Scientist: The target is the Myb/SANT-like DNA-binding domain-containing protein from Pleurodeles waltl: MARASGERAPAFTAQELEKLVDGDLPQYTLFYGPPDQQVSAHQKKDIWRAIAKDVRTLGVHHRRSTHCRKRWEDIRRWSKKTAEAQLGMASQRGRGARRTMTPLMFRILAVAYPELDGRLRESQQT

The starting nanobody, numbered sequentially like the target, is: QVQLQESGGGLVQAGGSLRLSCAASGNNFSEYSMGWYRQAPGKEREFVAAILRSGMKFYADSVKGRFTISRDNAKNTVYLQMNSLKPEDTAVYYCASLANGYWGQGTQVTVSS

Predicted starting complex, target first:
Amino acid sequence: MARASGERAPAFTAQELEKLVDGDLPQYTLFYGPPDQQVSAHQKKDIWRAIAKDVRTLGVHHRRSTHCRKRWEDIRRWSKKTAEAQLGMASQRGRGARRTMTPLMFRILAVAYPELDGRLRESQQT
Amino acid sequence: QVQLQESGGGLVQAGGSLRLSCAASGNNFSEYSMGWYRQAPGKEREFVAAILRSGMKFYADSVKGRFTISRDNAKNTVYLQMNSLKPEDTAVYYCASLANGYWGQGTQVTVSS
Repeated sequence: MARASGERAPAFTAQELEKLVDGDLPQYTLFYGPPDQQVSAHQKKDIWRAIAKDVRTLGVHHRRSTHCRKRWEDIRRWSKKTAEAQLGMASQRGRGARRTMTPLMFRILAVAYPELDGRLRESQQT
Repeated sequence: QVQLQESGGGLVQAGGSLRLSCAASGNNFSEYSMGWYRQAPGKEREFVAAILRSGMKFYADSVKGRFTISRDNAKNTVYLQMNSLKPEDTAVYYCASLANGYWGQGTQVTVSS
């Protein structure tokens, strides 16, 4: 996320992120499944508008649906990359940034990347 | 874990009606968005209808106005009311948990002309 001078929107809080995840994961297939299993682009926008309305009930910031969808896509991507790094699959091992799986990331992984989720669970049972 | 069992399929003449049921077992049924998909021979499984955890409903264009999805959380059951059936609706119909892709075994619907 680029930083700019002035009064830019604050970063999403943990509670806001939980509402994003709770809003998308129960019907993940409608967004990211095979094309014939997805809903229309208009229907996806309706779902994101509803998610953004729910996020705004927290009173942190007036989050628009496009920003909620973008933030969700970012954290989903980060969850995948973090899981891959812990499994030694990413070329980022030994770099200056450290990443730890959070409970929220595990929830995302279980739905969006079940193969990676299974591999992480197996690696933890020795 | 969720187990899904479809019922209510059968043979029906064009113009007729059927109601499919999907009984879900396991925890937290009310936390799931649920859907119906169908697969005709030689085709990929395709979306038919969804009912979200929020209560929002969505339909494929080909069934809009003819099919109605509903749920009864007290009975852990999802329904698909299919009216004005056409031969093109002939398929195996699958109930699905939309978060994680759990599927039932399917129920055959055959619409004769």

All structures and effects on binding here are computed, not measured.

What happens with S33Y in the binder's CDR1 and F58P in CDR2?

Colleague: The pair is predicted to impair binding. Ser33 hydrogen-bonds to target Pro26 and Gln27, while Phe58 rests against target Gln43 and Ile47. The mutant has no reliable placement; tyrosine may crowd the first site, or proline may distort the backbone at the second.

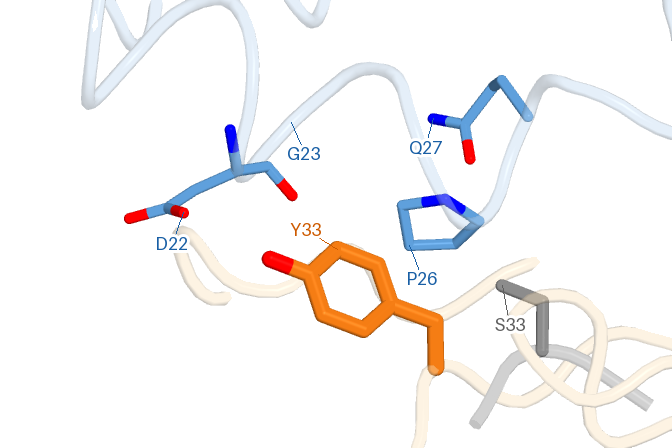
S33Y near target Pro26 and Gln27, with the old side chain gray, the new one orange and target residues blue. In every panel, a dashed line is a polar contact in that particular model; the text goes by what most predictions agree on, which may be fewer bonds.

Scientist: What about A50D in CDR2 with A99I in CDR3?

Colleague: They are predicted to impair binding severely, leaving the pose uncertain. The binder's Ala50 touches target Leu30, an unwelcoming neighbor for a charge. Ala99 sits against target Pro26, bonded backbone to backbone, where isoleucine may be too bulky.

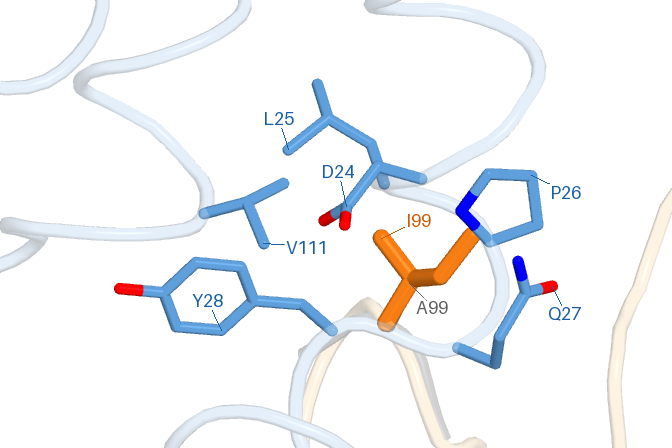
A99I overlaid on the earlier pose, near target Leu25, Pro26 and Val111.

Scientist: And A99S alone?

Colleague: That is predicted to improve binding, and becomes the best design so far. Ser99 keeps alanine's contacts with target Pro26 and adds a hydrogen bond to the backbone of target Leu25. It seems to offer a polar group while staying small enough to fit.

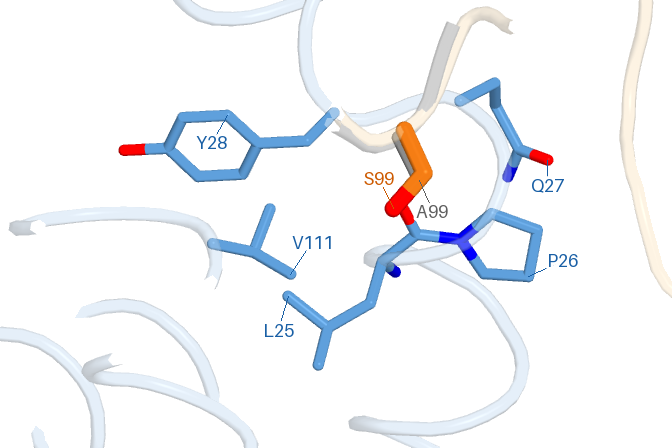
A99S beside target Leu25 and Pro26.

Scientist: With Ser99 in place, what does L98K do in CDR3?

Colleague: It is predicted to impair binding sharply. Leu98 nestles against target Gln27 and Leu30, and its backbone hydrogen-bonds to target Tyr28 and Thr29. Lysine yields no dependable pose, probably because it brings a charge where a nonpolar side chain fits.

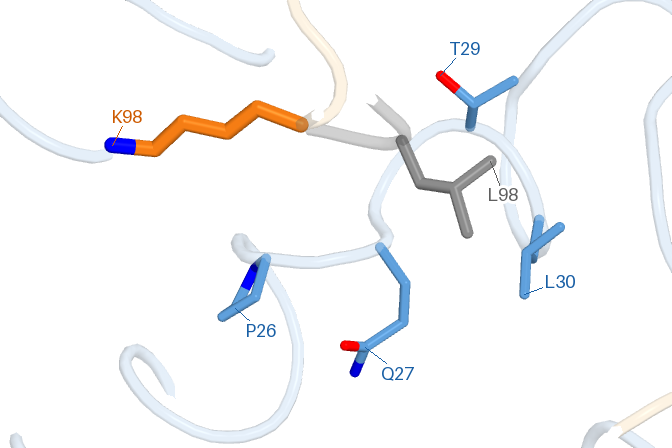
L98K superimposed on the earlier pose, near target Gln27, Thr29 and Leu30.

Scientist: How do S33T and the CDR2 mutation L52I fare?

Colleague: Conservative as they look, they are predicted to impair binding greatly. Ser33 and Leu52 both touch target Gln27, and Leu52 also reaches target Ile47. The mutant's placement is unclear. Both replacements branch next to the backbone, which may suit these sites poorly.

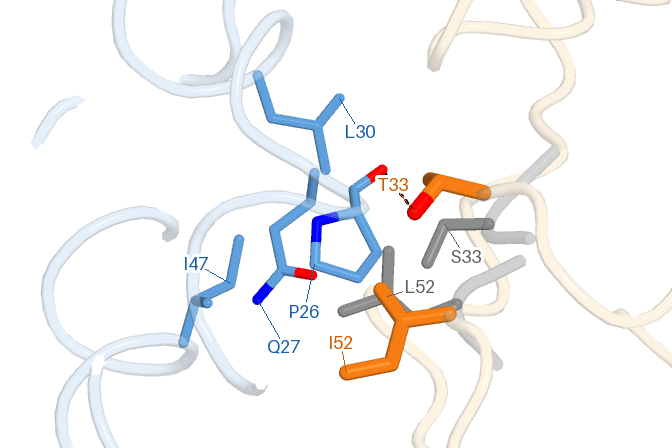
S33T and L52I near target Pro26, Gln27 and Ile47.

Scientist: Suppose we combine L52F and Y59M in CDR2?

Colleague: Predicted binding is essentially unchanged, so the A99S design stays. Phe52 keeps leucine's contacts and adds target Leu30. Met59 retains tyrosine's hydrogen bond to target Gln43, which uses the binder's backbone. The binder's Arg53 trades a bond to target Asp22's backbone for a salt bridge with that residue, but nears the like-charged target Arg107, and Phe58 loses target Gln43. Gains and losses may cancel.

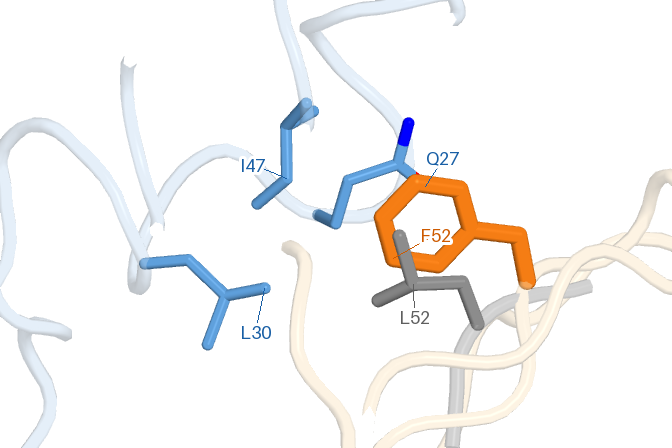
L52F among target Gln27, Leu30 and Ile47.

Scientist: What about S33F with F58L?

Colleague: This mutant is predicted to impair binding. Phe33 touches target Asp24 and Gln27, but lacks serine's hydrogen bond to Gln27 and its contact with Pro26. Leu58 keeps target Gln43 and Ile47 but loses Asp46. CDR2 gains contacts with target Asp24, while Leu98 loses its backbone bond to target Tyr28, suggesting that the fit shifts.

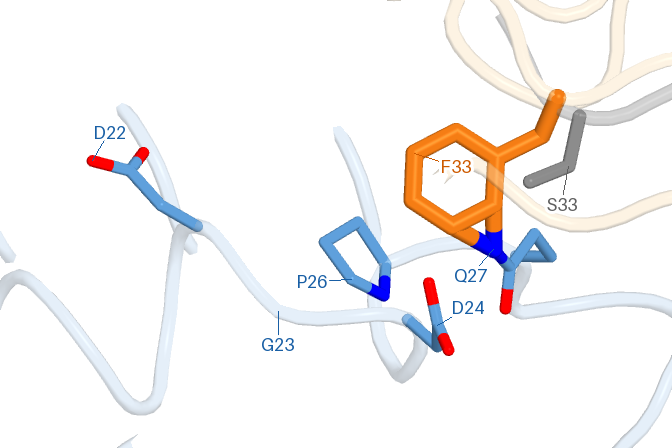
S33F near target Asp24, Pro26 and Gln27.

Scientist: And F58L with R53A, also in CDR2?

Colleague: Together they are predicted to improve binding, making this the best design so far. Ala53 gives up arginine's contacts with target Asp22 and Pro26, and Leu58 again holds target Gln43 and Ile47. The binder's Met56 shifts from target Ala50 to Ile47, and Ser99 loses its bond to target Leu25. These contacts don't explain the gain, and neither mutation can be credited separately.

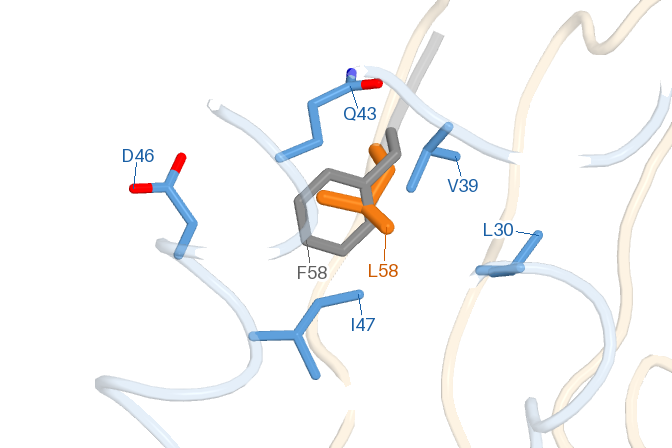
F58L near target Gln43, Asp46 and Ile47.

Scientist: Carrying both forward, what follows from S33F and L52T?

Colleague: They are predicted to impair binding heavily, with no trustworthy pose. Phenylalanine cannot supply Ser33's side-chain hydrogen bond to target Gln27, and threonine offers less nonpolar surface than Leu52 for target Ile47.

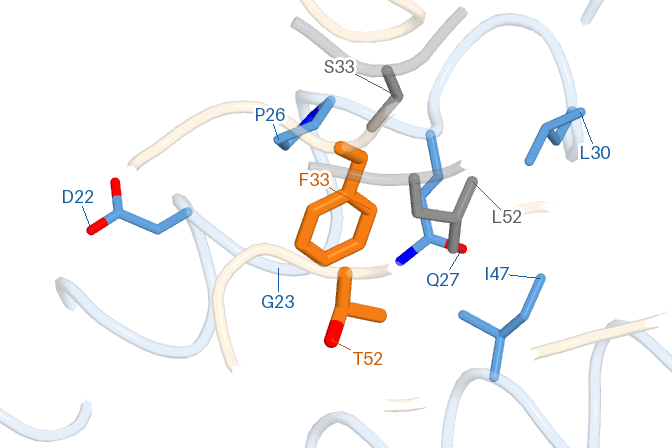
S33F and L52T near target Pro26, Gln27 and Ile47.

Scientist: How about L52N with S99L?

Colleague: That pairing is predicted to impair binding markedly, and its placement is unresolved. Asparagine puts a polar amide where Leu52 meets target Ile47, while leucine may overfill Ser99's spot against target Pro26.

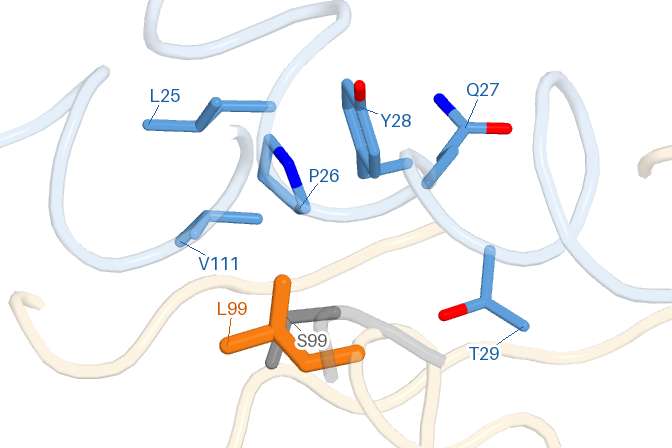
S99L near target Leu25, Pro26 and Tyr28.

Scientist: What do S33E and L98Y do?

Colleague: They are predicted to impair binding drastically. Ser33 and Leu98 both lie against target Gln27, and no convincing pose survives their replacement. Glutamate's length and charge, or tyrosine's large ring, may be hard to accommodate there.

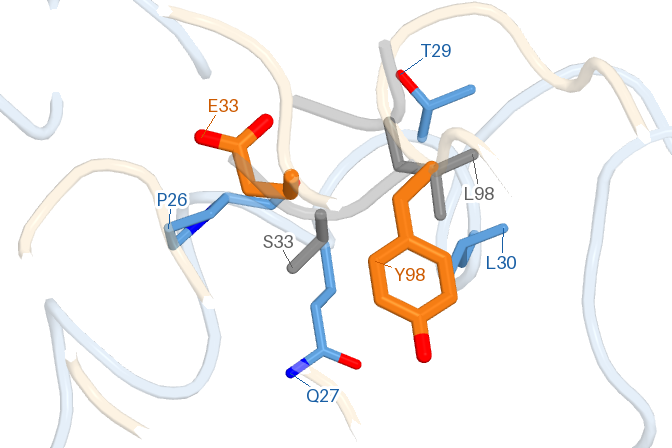
L98Y and S33E near target Pro26, Gln27, Thr29 and Leu30.

Scientist: And L98P by itself?

Colleague: Proline is predicted to impair binding severely. Pro98 merely touches target Thr29, losing leucine's backbone hydrogen bonds and its contacts with target Gln27 and Leu30. The binder's Ser99 and Tyr37 also lose their bonds to target Pro26 and Gln37, respectively. Proline has no backbone NH and restricts the chain's shape, which plausibly undoes the pairing of backbones.

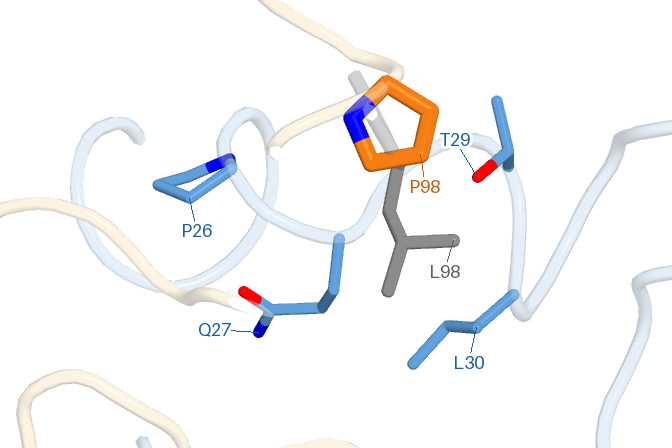
L98P near target Gln27, Thr29 and Leu30.

Scientist: What about S33D with N100G in CDR3?

Colleague: These are predicted to impair binding substantially, leaving the pose in doubt. Asn100 only grazes target Thr29, so aspartate's charge at Ser33's site by target Pro26 and Gln27 is a likelier cause, though glycine could also loosen CDR3.

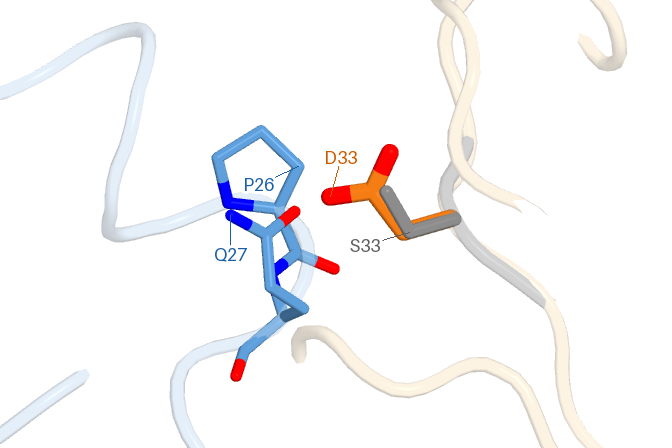
S33D overlaid on the earlier pose, beside target Pro26 and Gln27.

Scientist: Suppose Y59Q accompanies L98W?

Colleague: The mutant is predicted to impair binding greatly and has no reliable pose. Glutamine could in principle keep Tyr59's backbone bond to target Gln43, as methionine does. I therefore suspect tryptophan is too large for Leu98's place against target Gln27 and Leu30.

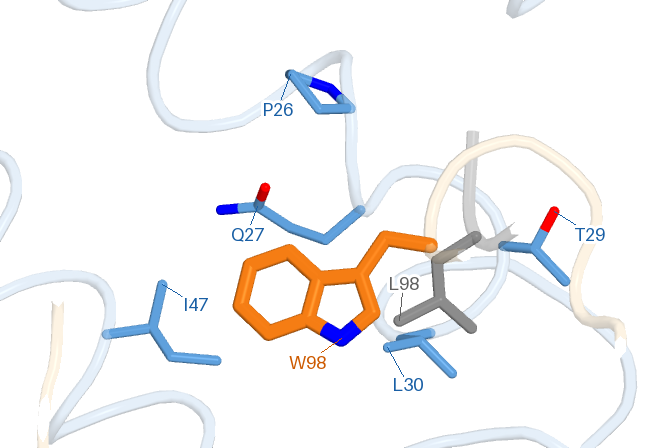
L98W near target Gln27, Thr29 and Leu30.

Scientist: How do S33L and S99T fare?

Colleague: They are predicted to impair binding sharply, with placement uncertain. Both serines touch target Pro26. Leucine removes the hydroxyl that can bond to target Gln27, and even threonine's extra methyl may crowd position 99.

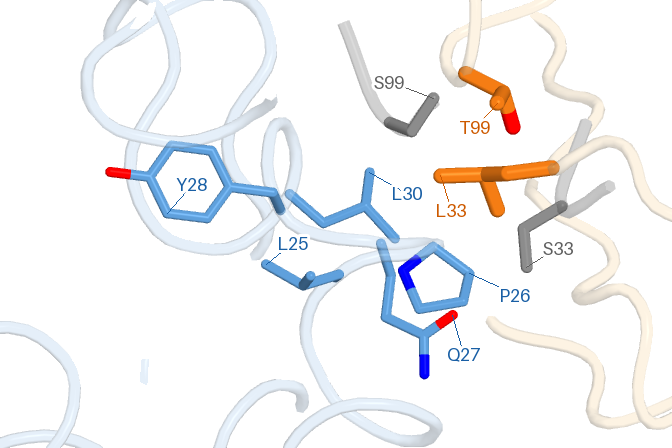
S33L and S99T near target Leu25, Pro26 and Gln27.

Scientist: And L52P with S99R?

Colleague: This combination is predicted to impair binding heavily, giving no credible pose. Proline may distort CDR2 where Leu52 meets target Gln27 and Ile47, and arginine is far longer than the serine lying against target Pro26.

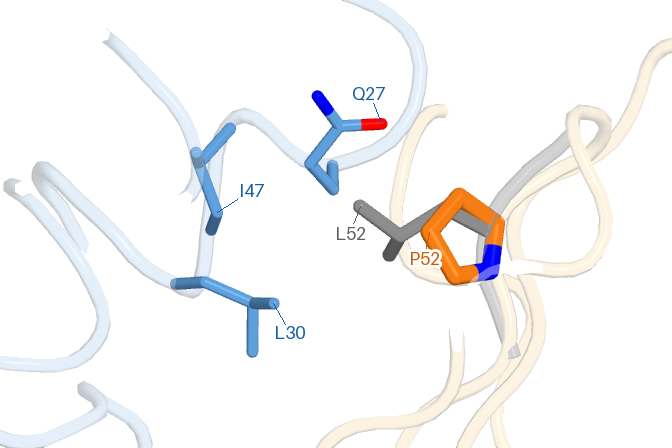
L52P superimposed on the earlier pose, near target Gln27, Leu30 and Ile47.

Scientist: What happens with L58I and L98P?

Colleague: They are predicted to impair binding severely, and the pose is unresolved. Leu58's contacts with target Gln43 and Ile47 might change, but proline in place of Leu98 is very damaging alone, so this says little about isoleucine.

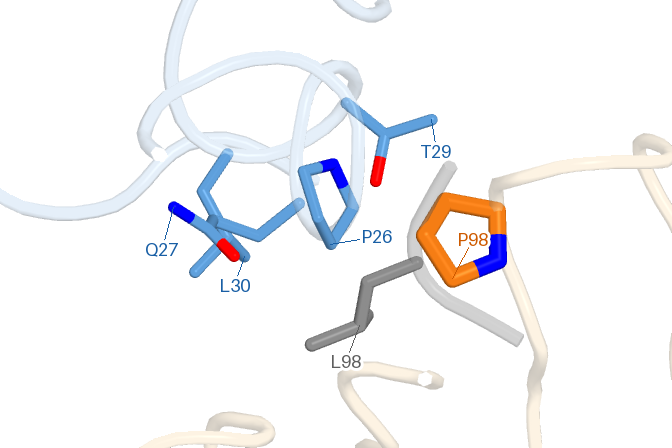
L98P overlaid on the earlier pose, near target Gln27, Thr29 and Leu30.

Scientist: What about L52N with M56S in CDR2?

Colleague: The pair is predicted to impair binding markedly. Leu52 and Met56 both cover target Ile47, with Met56 also touching target Asp46. The mutant binds in a different predicted pose, where Asn52 hydrogen-bonds to target Asp22 and Ser56 just brushes it. Losing the nonpolar cover on Ile47 may let the binder slip.

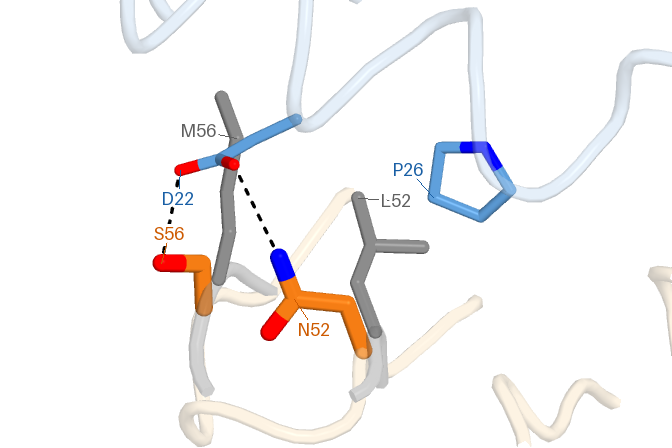
L52N and M56S near target Asp22 and Pro26, with the old binder overlaid on the new pose.

Scientist: Which design is best overall?

Colleague: The one carrying R53A, F58L and A99S. It is predicted to bind far better than the start, although its modelled interface is only moderately certain.

Its sequence is: QVQLQESGGGLVQAGGSLRLSCAASGNNFSEYSMGWYRQAPGKEREFVAAILASGMKLYADSVKGRFTISRDNAKNTVYLQMNSLKPEDTAVYYCASLSNGYWGQGTQVTVSS

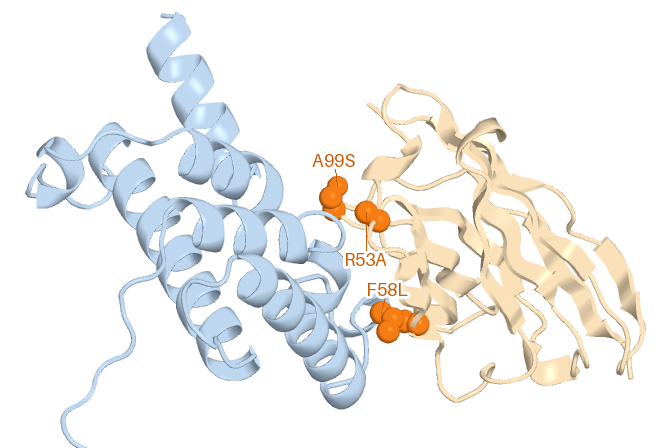
The final complex, with the target pale blue, the binder pale orange and the side chains that differ from the start as orange spheres.

Scientist: What does this target want from a binder?

Colleague: The predictions favor a CDR3 that pairs its backbone with the target's Pro26 to Thr29 stretch. That calls for leucine at binder position 98, against target Gln27 and Leu30, and a small residue at 99, with serine preferred to alanine. Serine is also favored at 33, where it hydrogen-bonds to target Gln27.

Around target Ile47, they favor nonpolar side chains: leucine or perhaps phenylalanine at 52, methionine at 56 and leucine at 58, the last alongside alanine at 53. Position 59 contributes through its backbone. In the binder's framework, Tyr37 and Trp103 meet target Gln37, and Phe47 meets target Leu30 and Val39, though these positions are untested.

The clearest things to avoid are lysine and proline at 98. The predictions also disfavor aromatic rings there, anything larger than serine at 33 or 99, and polar residues, isoleucine or proline at 52, but those lessons come from paired mutations and are less certain.